# Side-chain changes in a minibinder against Gemella SarZ

The target is the HTH-type transcriptional regulator SarZ from Gemella.

Target sequence: MDVKDYVKLLHDLKILEIKVTNIFEKRLEISLTRFQIIKYLYDVEVATPKQIAQSLEIDAAAITRHIKILEEGEYITKRRNEQNNREVFVELTQYSKNKVDQCVKETDVRQFIGPEFTNDDFEQLVILLNKFNNNLI

Starting binder sequence: DETRRIRRRFRRLFRGLFDEELRKAFDEMMRLLDERVRRVRRGGFSDEEVRELFALLQELIKYSIEFVLRLLEVFRWIFPFRQ

Predicted structure:
């Protein structure tokens, strides 16, 4: 492959990223950024803003803003730490947990991906991307 | 210089969220790449400039692939394939 082929690959990867992100955000009606916070909380169940910021490597001002937006949208709740009243715990609302579970259970990926692209093709795509990335000098 | 600063900022941000800051940093990296490709096409380049272009290209490809992989895993997690 020459420089022209690699530049094309970069642009194609960018286009793919945009398409997948657009499908995601349109279907879920939440930014990919804030959804990453939701997924983190889904996995750990409870965290402080400091723990979220540290684990996702985002500054305190940004995490504070995202948490405010998520709380206003009723995706999360905050509760005071009874042992340290300066500290708050953040967790998903039951509504958010149920919505994520329902989306996983009920959404057919075939609404977004045509029948010619199989689950095996998806797995192979991931394998080949990793293989290519691991062989970059 | 400006290139080193942009690359450093991108590397720092890349470990974190898919957020507006990371996307801006990625766009800046793509702009730098496009500028270097245009310079090479015009014939005003040294061996060092070619090596820097290739290094920047390799770095961008690596991070682009890692970004897409992270995105696809989130996508599959929320929208799993059914049989």
């Amino acid at each position: 492959m020459d420089v022209k082929d690699y530049v094309k690959l970069l642009h194609d990867l960018k286009i793919l990223e945009i398409k997948v992100t657009n499908i995601f955000e349109k279907r879920l009606e939440i930014s990919l950024t804030r959804f990453q916070i939701i997924k983190y909380l889904y996995d750990v169940e409870v965290a402080t803003p400091k723990q979220i910021a540290q684990s996702l490597e985002i500054d305190a001002a940004a995490i504070t803003r995202h948490i405010k937006i998520l709380e206003e949208g009723e995706y999360i709740t905050k509760r005071r730490n009874e042992q340290n009243n300066r500290e708050v715990f953040v967790e998903l609302t039951q509504y958010s947990k149920n919505k994520v579970d329902q989306c996983v259970k009920e959404t057919d990926v075939r609404q977004f991906i045509g029948p010619e692209f199989t689950n095996d093709d998806f797995e192979q795509l991931v394998i080949l991307l990793n293989k290519f990335n691991n062989n970059l000098i | 210089d400006e290139t080193r600063r942009i690359r450093r900022r991108f590397r720092r941000l890349f470990r974190g969220l898919f957020d507006e800051e990371l996307r801006k940093a990625f766009d800046e990296m793509m702009r730098l790449l496009d500028e270097r490709v245009r310079r090479v096409r015009r014939g005003g380049f040294s061996d060092e400039e070619v090596r820097e272009l290739f290094a920047l290209l390799q770095e961008l490809i690596k991070y682009s692939i890692e970004f897409v992989l992270r995105l696809l895993e989130v996508f599959r997690w929320i929208f799993p394939f059914r049989q």

All structures and effects on binding described here are computed predictions, not experimental measurements.

## 1. V37Y

The V37Y change is expected to enhance affinity, and this mutant becomes the running best. In binder helix 2, valine only grazes target V7, whereas tyrosine lies against both V3 and V7. Binder L33 also gains target L10, while binder L57 loses V3. The larger ring probably covers more of this nonpolar stretch of target helix.

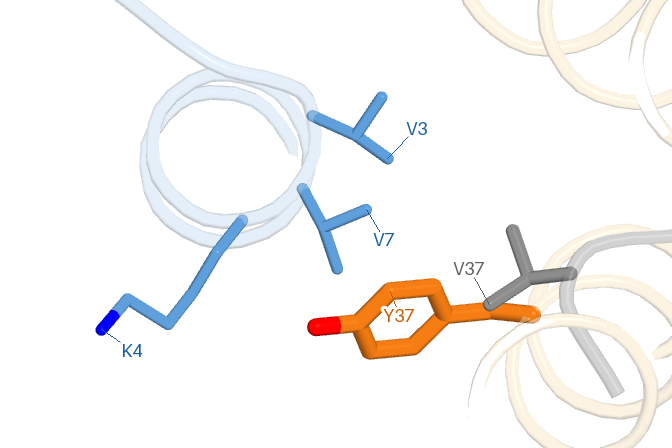
V37Y beside target V3, K4 and V7, with the old side chain in gray, the new one in orange and target residues in blue. Only one of the repeated predictions is pictured each time, with dashes for its possible hydrogen bonds; the discussion ignores those that don't recur across predictions.

## 2. D19F

D19F is expected to reduce affinity sharply and is not kept. At the start of binder helix 2, phenylalanine preserves the aspartate's contact and backbone hydrogen bond with target T33 and adds target L32. Neighboring binder F18, however, loses L32, Q36 and its own bond to T33, and meets target A62 instead. The new ring may displace the adjacent loop at a cost greater than its own contribution.

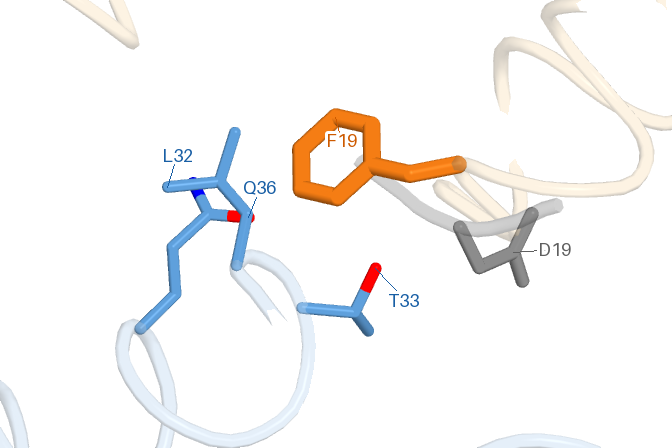
D19F with target L32, T33 and Q36.

## 3. R23S/W77E

Together, R23S and W77E are expected to hurt, so the running best stands. Serine in binder helix 2 gives up the arginine's salt bridge to target E17. In helix 3, tryptophan rests against target F35, K39, Y42 and V100, while glutamate offers only a salt bridge to K39. That ion pair seems a poor exchange for a broad aromatic surface, although either change could account for the loss.

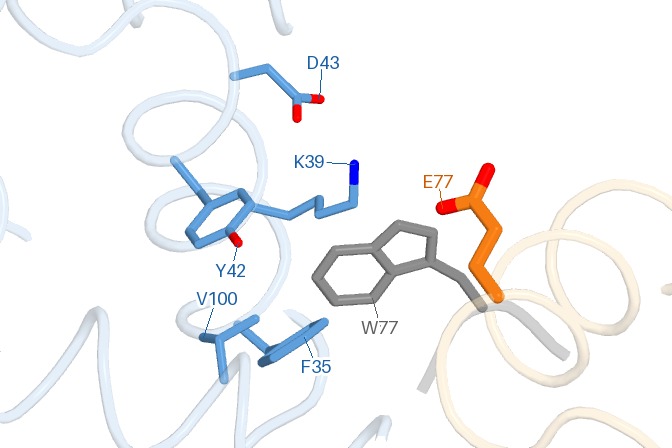
W77E with target F35, K39, Y42, D43 and V100.

## 4. R15Q/F18A

A large drop in affinity is expected for R15Q/F18A, and the mutant is set aside. Both positions lie in the loop before binder helix 2. Glutamine lacks the charge for the arginine's salt bridge to target E57. Alanine only brushes target L32 and T33, where phenylalanine contacts L32 and Q36 and bonds to T33 through its backbone. The loop probably suffers from losing two attachments with little to replace them, but their shares cannot be separated.

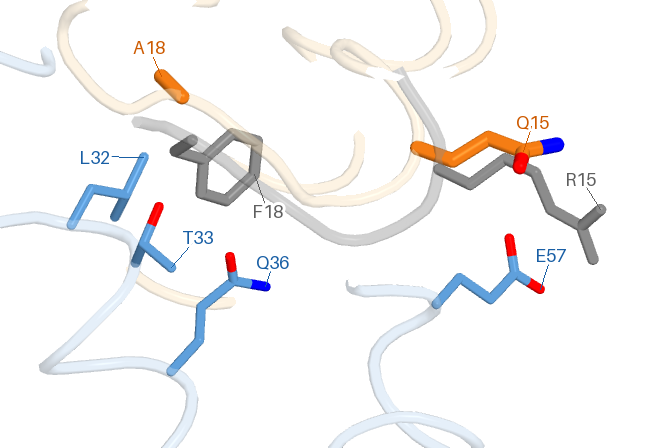
R15Q and F18A with target L32, T33, Q36 and E57.

## 5. L53P/L71F

This mutant, L53P/L71F, is expected to hurt greatly and is dropped. Proline removes a marginal contact with target V3 and may distort binder helix 3, since it cannot donate a backbone hydrogen bond. Further along that helix, phenylalanine keeps the leucine's contacts with target V20 and L32 but trades E17 for F24. Binder F18 loses target L32 and Q36, and binder D27 loses its salt bridge to target K14. Backbone strain, crowding by the ring, or both could be responsible.

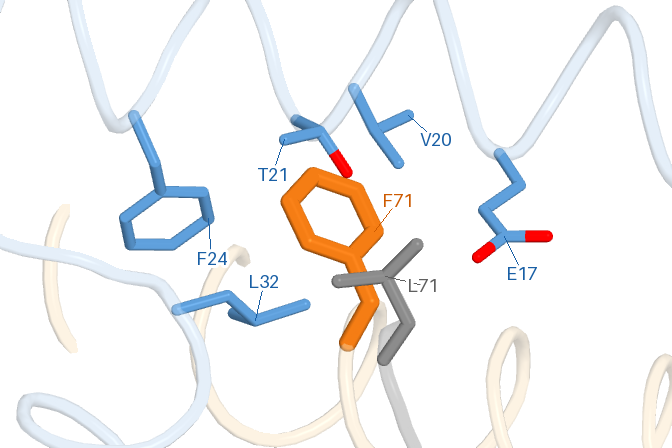
L71F with target E17, V20, T21, F24 and L32.

## 6. F18D/V40Y

F18D/V40Y is expected to help, and both changes enter the running best. In the binder loop, aspartate leaves the phenylalanine's site at target L32 and Q36, forming a salt bridge with target R65 and a hydrogen bond with H66 while touching T33. In helix 2, tyrosine reaches target V3 from a position where valine has no lasting contact. Binder R7 and G16 also gain hydrogen bonds to the backbones of target I137 and D59, respectively.

These gains apparently outweigh the loss of target F24 by binder I78 and F79, and the approach of binder D19 to the like-charged target E25. Neither change is isolated, but position 18 evidently need not be aromatic, perhaps because an acid finds polar partners that alanine cannot.

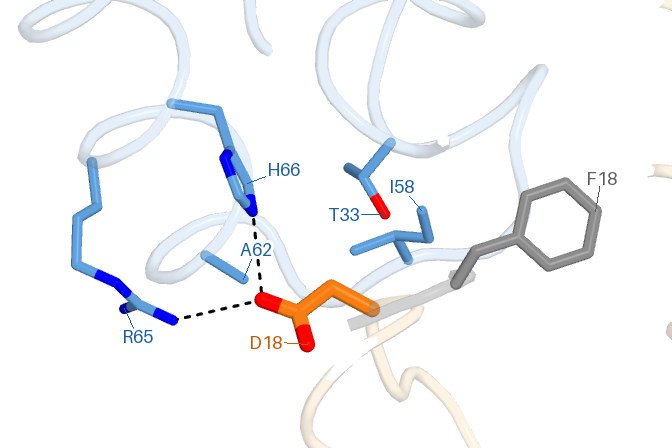
F18D with target T33, I58, A62, R65 and H66, with the old binder laid onto the new pose.

## 7. L33F/Q83R

Affinity is expected to stay about the same with L33F/Q83R, and the running best is retained. In binder helix 2, phenylalanine exchanges a faint contact with target L10 for a fuller one with V7, but binder Y40 loses target V3. At the binder's C terminus, glutamine skims target N119 and arginine finds no stable partner. The nonpolar contacts appear to be redistributed with little net gain.

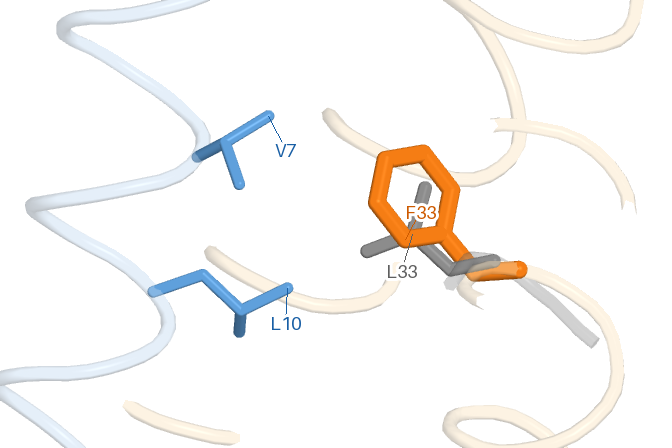
L33F with target V7 and L10.

## 8. F81V

F81V is expected to reduce affinity and is not carried forward. In the binder's C-terminal loop, phenylalanine sits among target V109, R110, T118, N119 and F122, of which valine retains only N119. Binder F75 also loses target F112, and binder I78 loses V100 and C103 while regaining F24. Because this is a single change, it suggests that the large ring both fills its own site and steadies the end of helix 3.

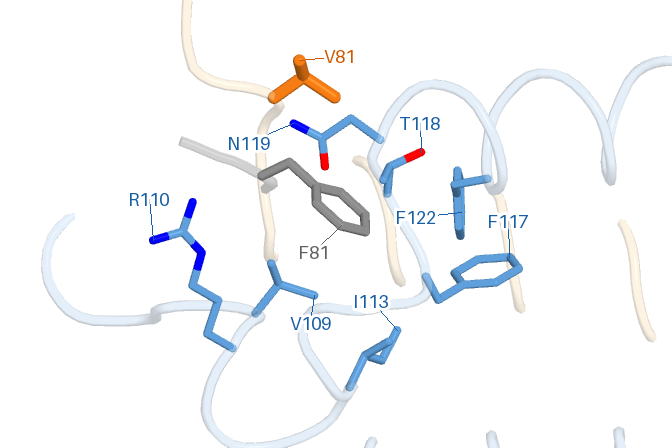
F81V with target V109, R110, I113, F117, T118, N119 and F122.

## 9. F26W

No appreciable effect on affinity is expected from F26W, which is not adopted. Phenylalanine in binder helix 2 touches target L10 and K14, while tryptophan keeps K14 and exchanges L10 for L13 and E17. Binder R70 gains target Q36, but binder R7 loses its hydrogen bond to target I137. The site seems to accommodate either aromatic residue without rewarding the extra bulk.

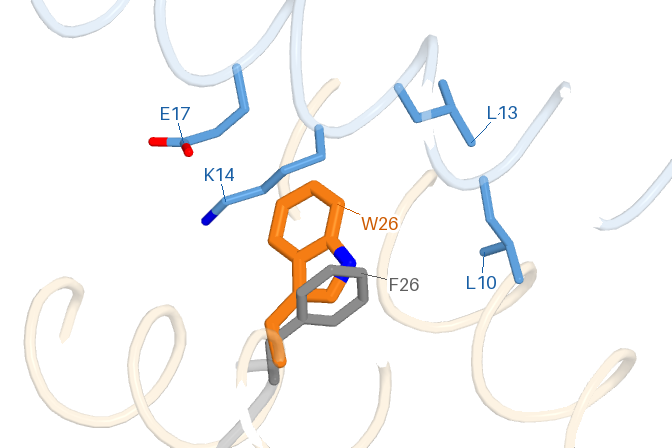
F26W with target L10, L13, K14 and E17.

## 10. W77D/F81V

Combining W77D with F81V is expected to hurt, leaving the running best in place. At the end of binder helix 3, aspartate retains target K39 but none of the tryptophan's contacts with F35, Y42 or V100. Valine leaves the phenylalanine's site and merely grazes target E123, and binder F79 loses target R27 and L28. F81V is already unfavorable alone, so the cost of W77D is unresolved, though removing both rings probably loosens this end of the binder.

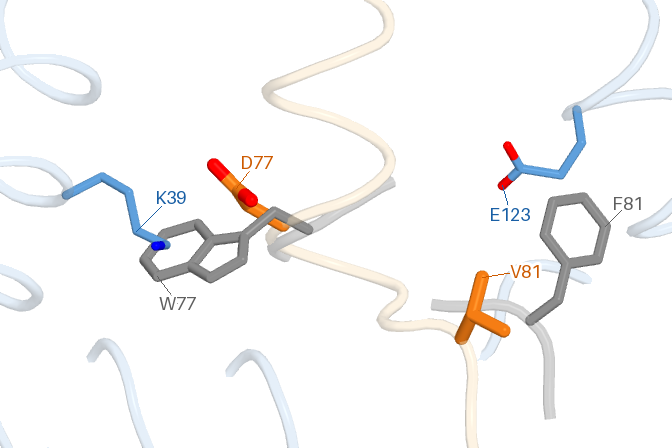
W77D and F81V with target K39 and E123, with the old binder laid onto the new pose.

## 11. Y37F/I65R

Y37F/I65R is expected to reduce affinity severely and is discarded. In binder helix 2, phenylalanine keeps the tyrosine's contacts with target V3 and V7 but loses K4. In helix 3, isoleucine sits against target L13, L129, F132 and N133, whereas arginine gains a hydrogen bond to N133 and loses L13 and F132. Placing a charge in this largely hydrophobic site is the likelier cause, although the mutant does not isolate it.

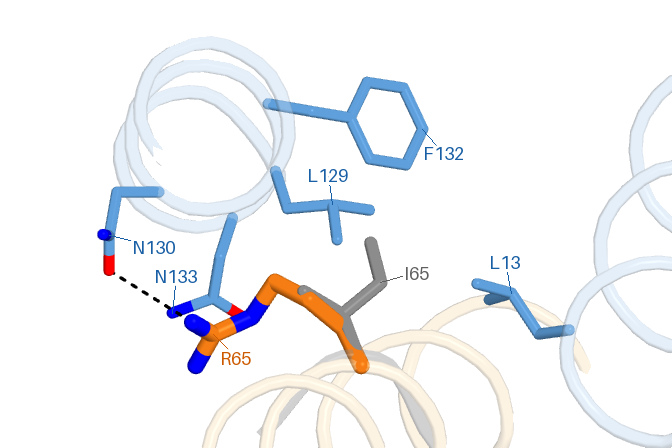
I65R with target L13, L129, N130, F132 and N133.

## 12. L71V

With L71V, affinity is expected to be essentially unchanged, and leucine stays. Valine in binder helix 3 holds target V20 and L32 and swaps E17 for F24, while nearby binder V68 gains target L13 and L16. A smaller aliphatic residue therefore seems adequate. Phenylalanine makes the same swap in mutant 5, so the swap itself is unlikely to explain that mutant's large predicted loss.

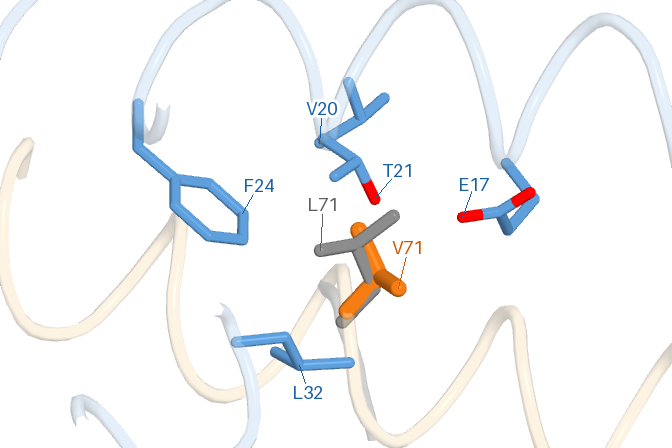
L71V with target E17, V20, T21, F24 and L32.

## 13. F79G

The F79G change is expected to hurt and is not retained. Just beyond binder helix 3, phenylalanine nestles among target R27, L28, C103, T107, V109 and F112. Glycine leaves only a trace of contact with V109, and binder V74 and F75 lose target L32 and V109, respectively. Removing the ring probably empties a mostly nonpolar pocket and makes the loop more flexible.

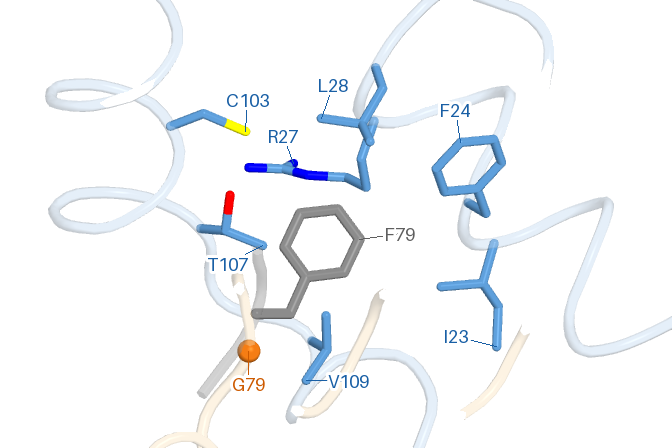
F79G with target I23, F24, R27, L28, C103, T107 and V109.

## 14. R76P/F81L

Reduced affinity is expected for R76P/F81L, so neither change is kept. Proline still touches target F122 but loses the arginine's salt bridge to E123, and it may disturb the end of binder helix 3. Leucine preserves target V109, N119 and F122, more than valine does, yet misses R110 and T118. The result is consistent with a preference for phenylalanine at binder position 81, but the proline could explain it as well.

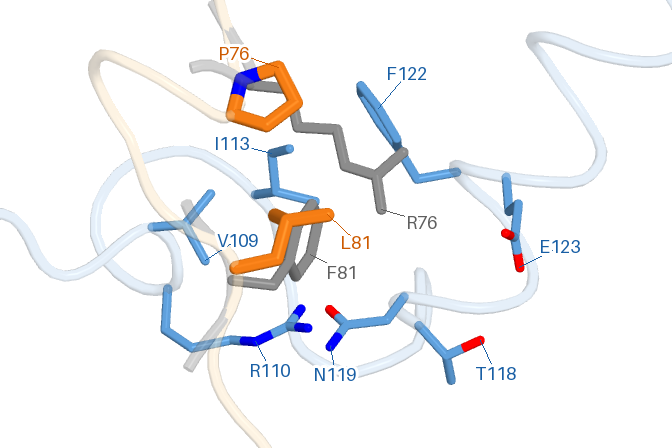
R76P and F81L with target V109, R110, I113, T118, N119, F122 and E123.

## 15. L33F

On its own, L33F is expected neither to help nor to hurt, and the running best is unchanged. As in mutant 7, the ring in binder helix 2 meets target V7 in place of the leucine's light contact with L10, and binder L57 takes up L10. The extra contact may add little because binder Y37 already covers V7.

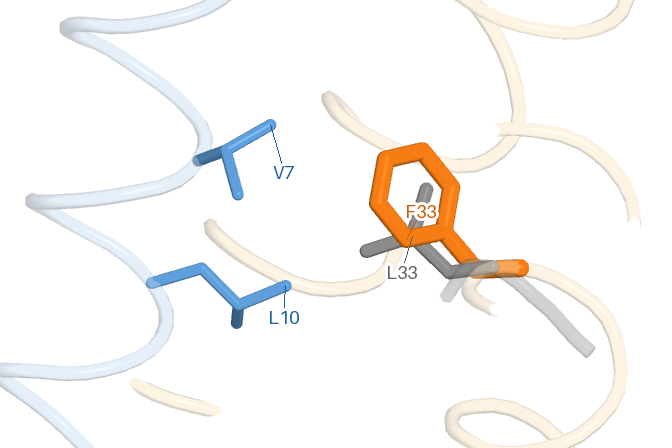
L33F with target V7 and L10.

## 16. M30I/R70Q

M30I/R70Q is expected to enhance affinity and becomes the running best. In binder helix 2, isoleucine keeps the methionine's contact with target L10 and shifts from H11 to K14. In helix 3, glutamine remains only lightly in touch with target Q36, like the arginine it replaces. Binder D19 gains contact with target T33, while binder E21 loses a salt bridge to target R65. The less flexible isoleucine may suit the surface at L10, but these contacts do not clearly explain the gain or assign it to either change.

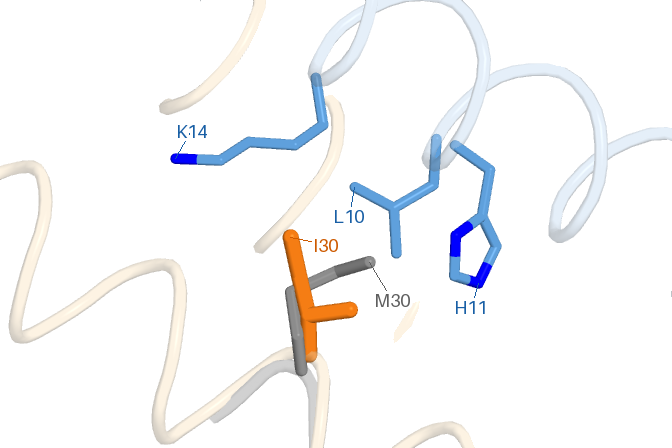
M30I with target L10, H11 and K14.

## 17. I61V

I61V is expected to make little difference to affinity and is not taken forward. Both side chains in binder helix 3 contact target Y6, L9 and L10, and binder L57 gains target V3. The additional carbon of isoleucine appears dispensable so long as a branched hydrophobic residue fills the site.

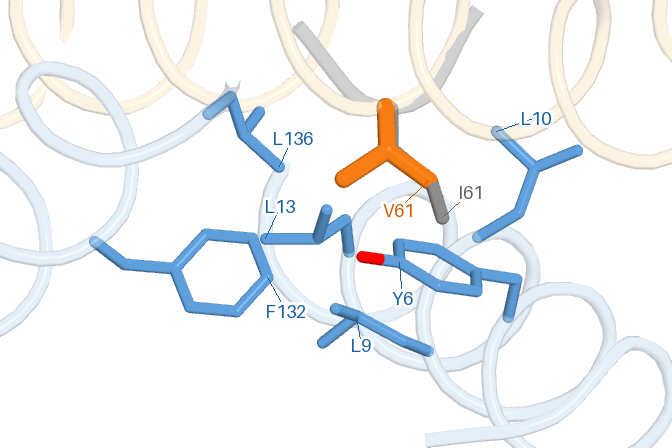
I61V with target Y6, L9, L10, L13, F132 and L136.

## 18. Y37F/E73W

For Y37F/E73W, the expected effect on affinity is negligible, and the running best holds. Phenylalanine in binder helix 2 reproduces the tyrosine's contacts with target V3, K4 and V7. In helix 3, tryptophan trades the glutamate's glancing contact with target K39 for one with V126, while binder L69 loses target N130. Unless the two changes offset each other, the ring at position 37 matters more than its hydroxyl, which further implicates I65R in mutant 11.

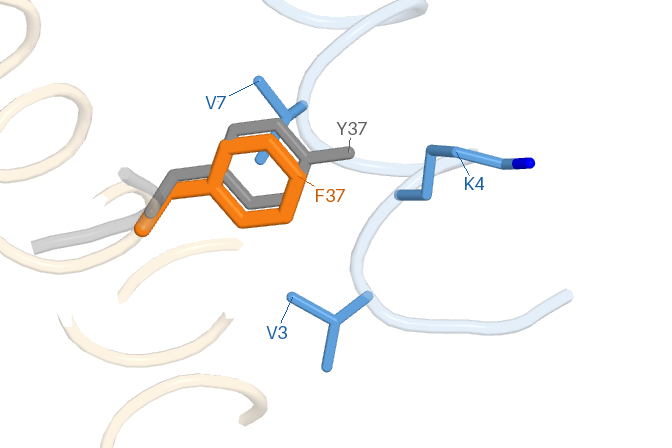
Y37F with target V3, K4 and V7.

## 19. R82K

R82K is expected to leave affinity much as it is, and arginine is kept. In the binder's C-terminal loop, lysine makes the same hydrogen bonds to the backbone of target V104 and K105, although binder F79 loses target V109. Either long, positively charged side chain seems able to serve the carbonyl groups near the end of this target helix.

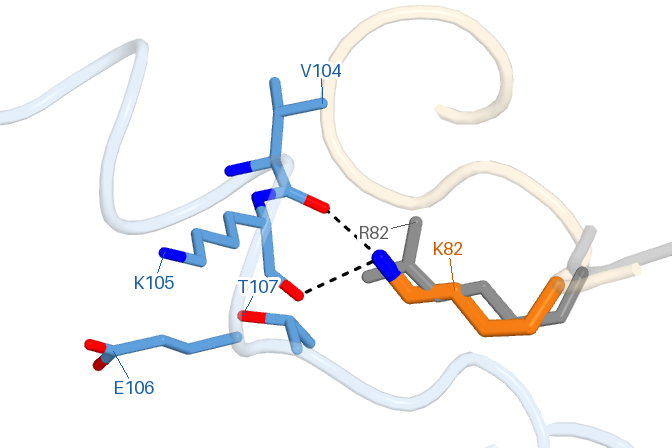
R82K with target V104, K105, E106 and T107.

## The resulting design and what SarZ favors

The best design overall is mutant 16, which carries F18D/M30I/V37Y/V40Y/R70Q. It is expected to bind far more strongly than the starting design, and its interface is predicted with confidence.

Final binder sequence: DETRRIRRRFRRLFRGLDDEELRKAFDEMIRLLDERYRRYRRGGFSDEEVRELFALLQELIKYSIEFVLQLLEVFRWIFPFRQ

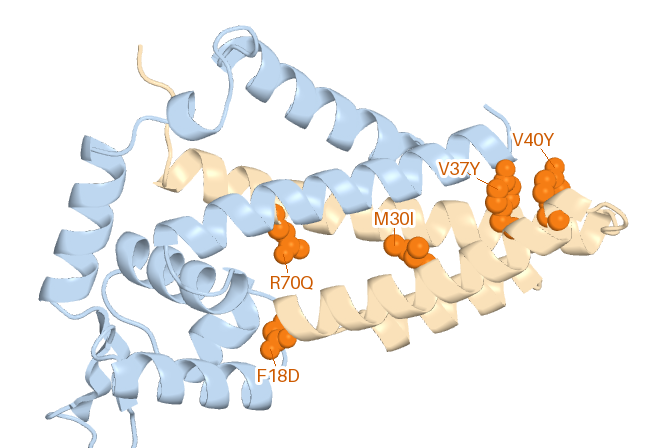
The whole final complex, with the target in pale blue, the binder in pale orange and the side chains that differ from the start as orange spheres.

The predictions favor a long hydrophobic face on binder helix 3, ending in a cluster of aromatic residues. The clearest evidence is for binder F79, in the pocket around target L28, C103 and F112, and binder F81, between target V109 and F122, since shrinking either alone is expected to hurt. Binder W77 against target F35 and Y42, and binder I65 against target L13 and F132, also appear important, although they are changed only in double mutants. Binder positions 61 and 71 accept valine as well as the original aliphatic residue.

On binder helix 2, the predictions favor an aromatic ring at position 37 to cover target V3 and V7. Binder Y40 beside target V3, I30 against target L10 and K14, and D18 facing target R65 and H66 each arrive in a favorable pair, as does binder Q70, so their separate contributions are unknown. The salt bridges from binder R23 to target E17 and from binder R76 to target E123 are lost only in unfavorable mutants and seem worth preserving. Binder position 82 takes either arginine or lysine.

The predictions most directly disfavor phenylalanine at binder position 19 and small residues at 79 and 81. With less certainty, they argue against charged residues at 65 and 77, proline within helix 3, and removing the polar and aromatic contacts at 15 and 18 together. Added bulk at binder positions 26, 33 and 73 brings no evident benefit.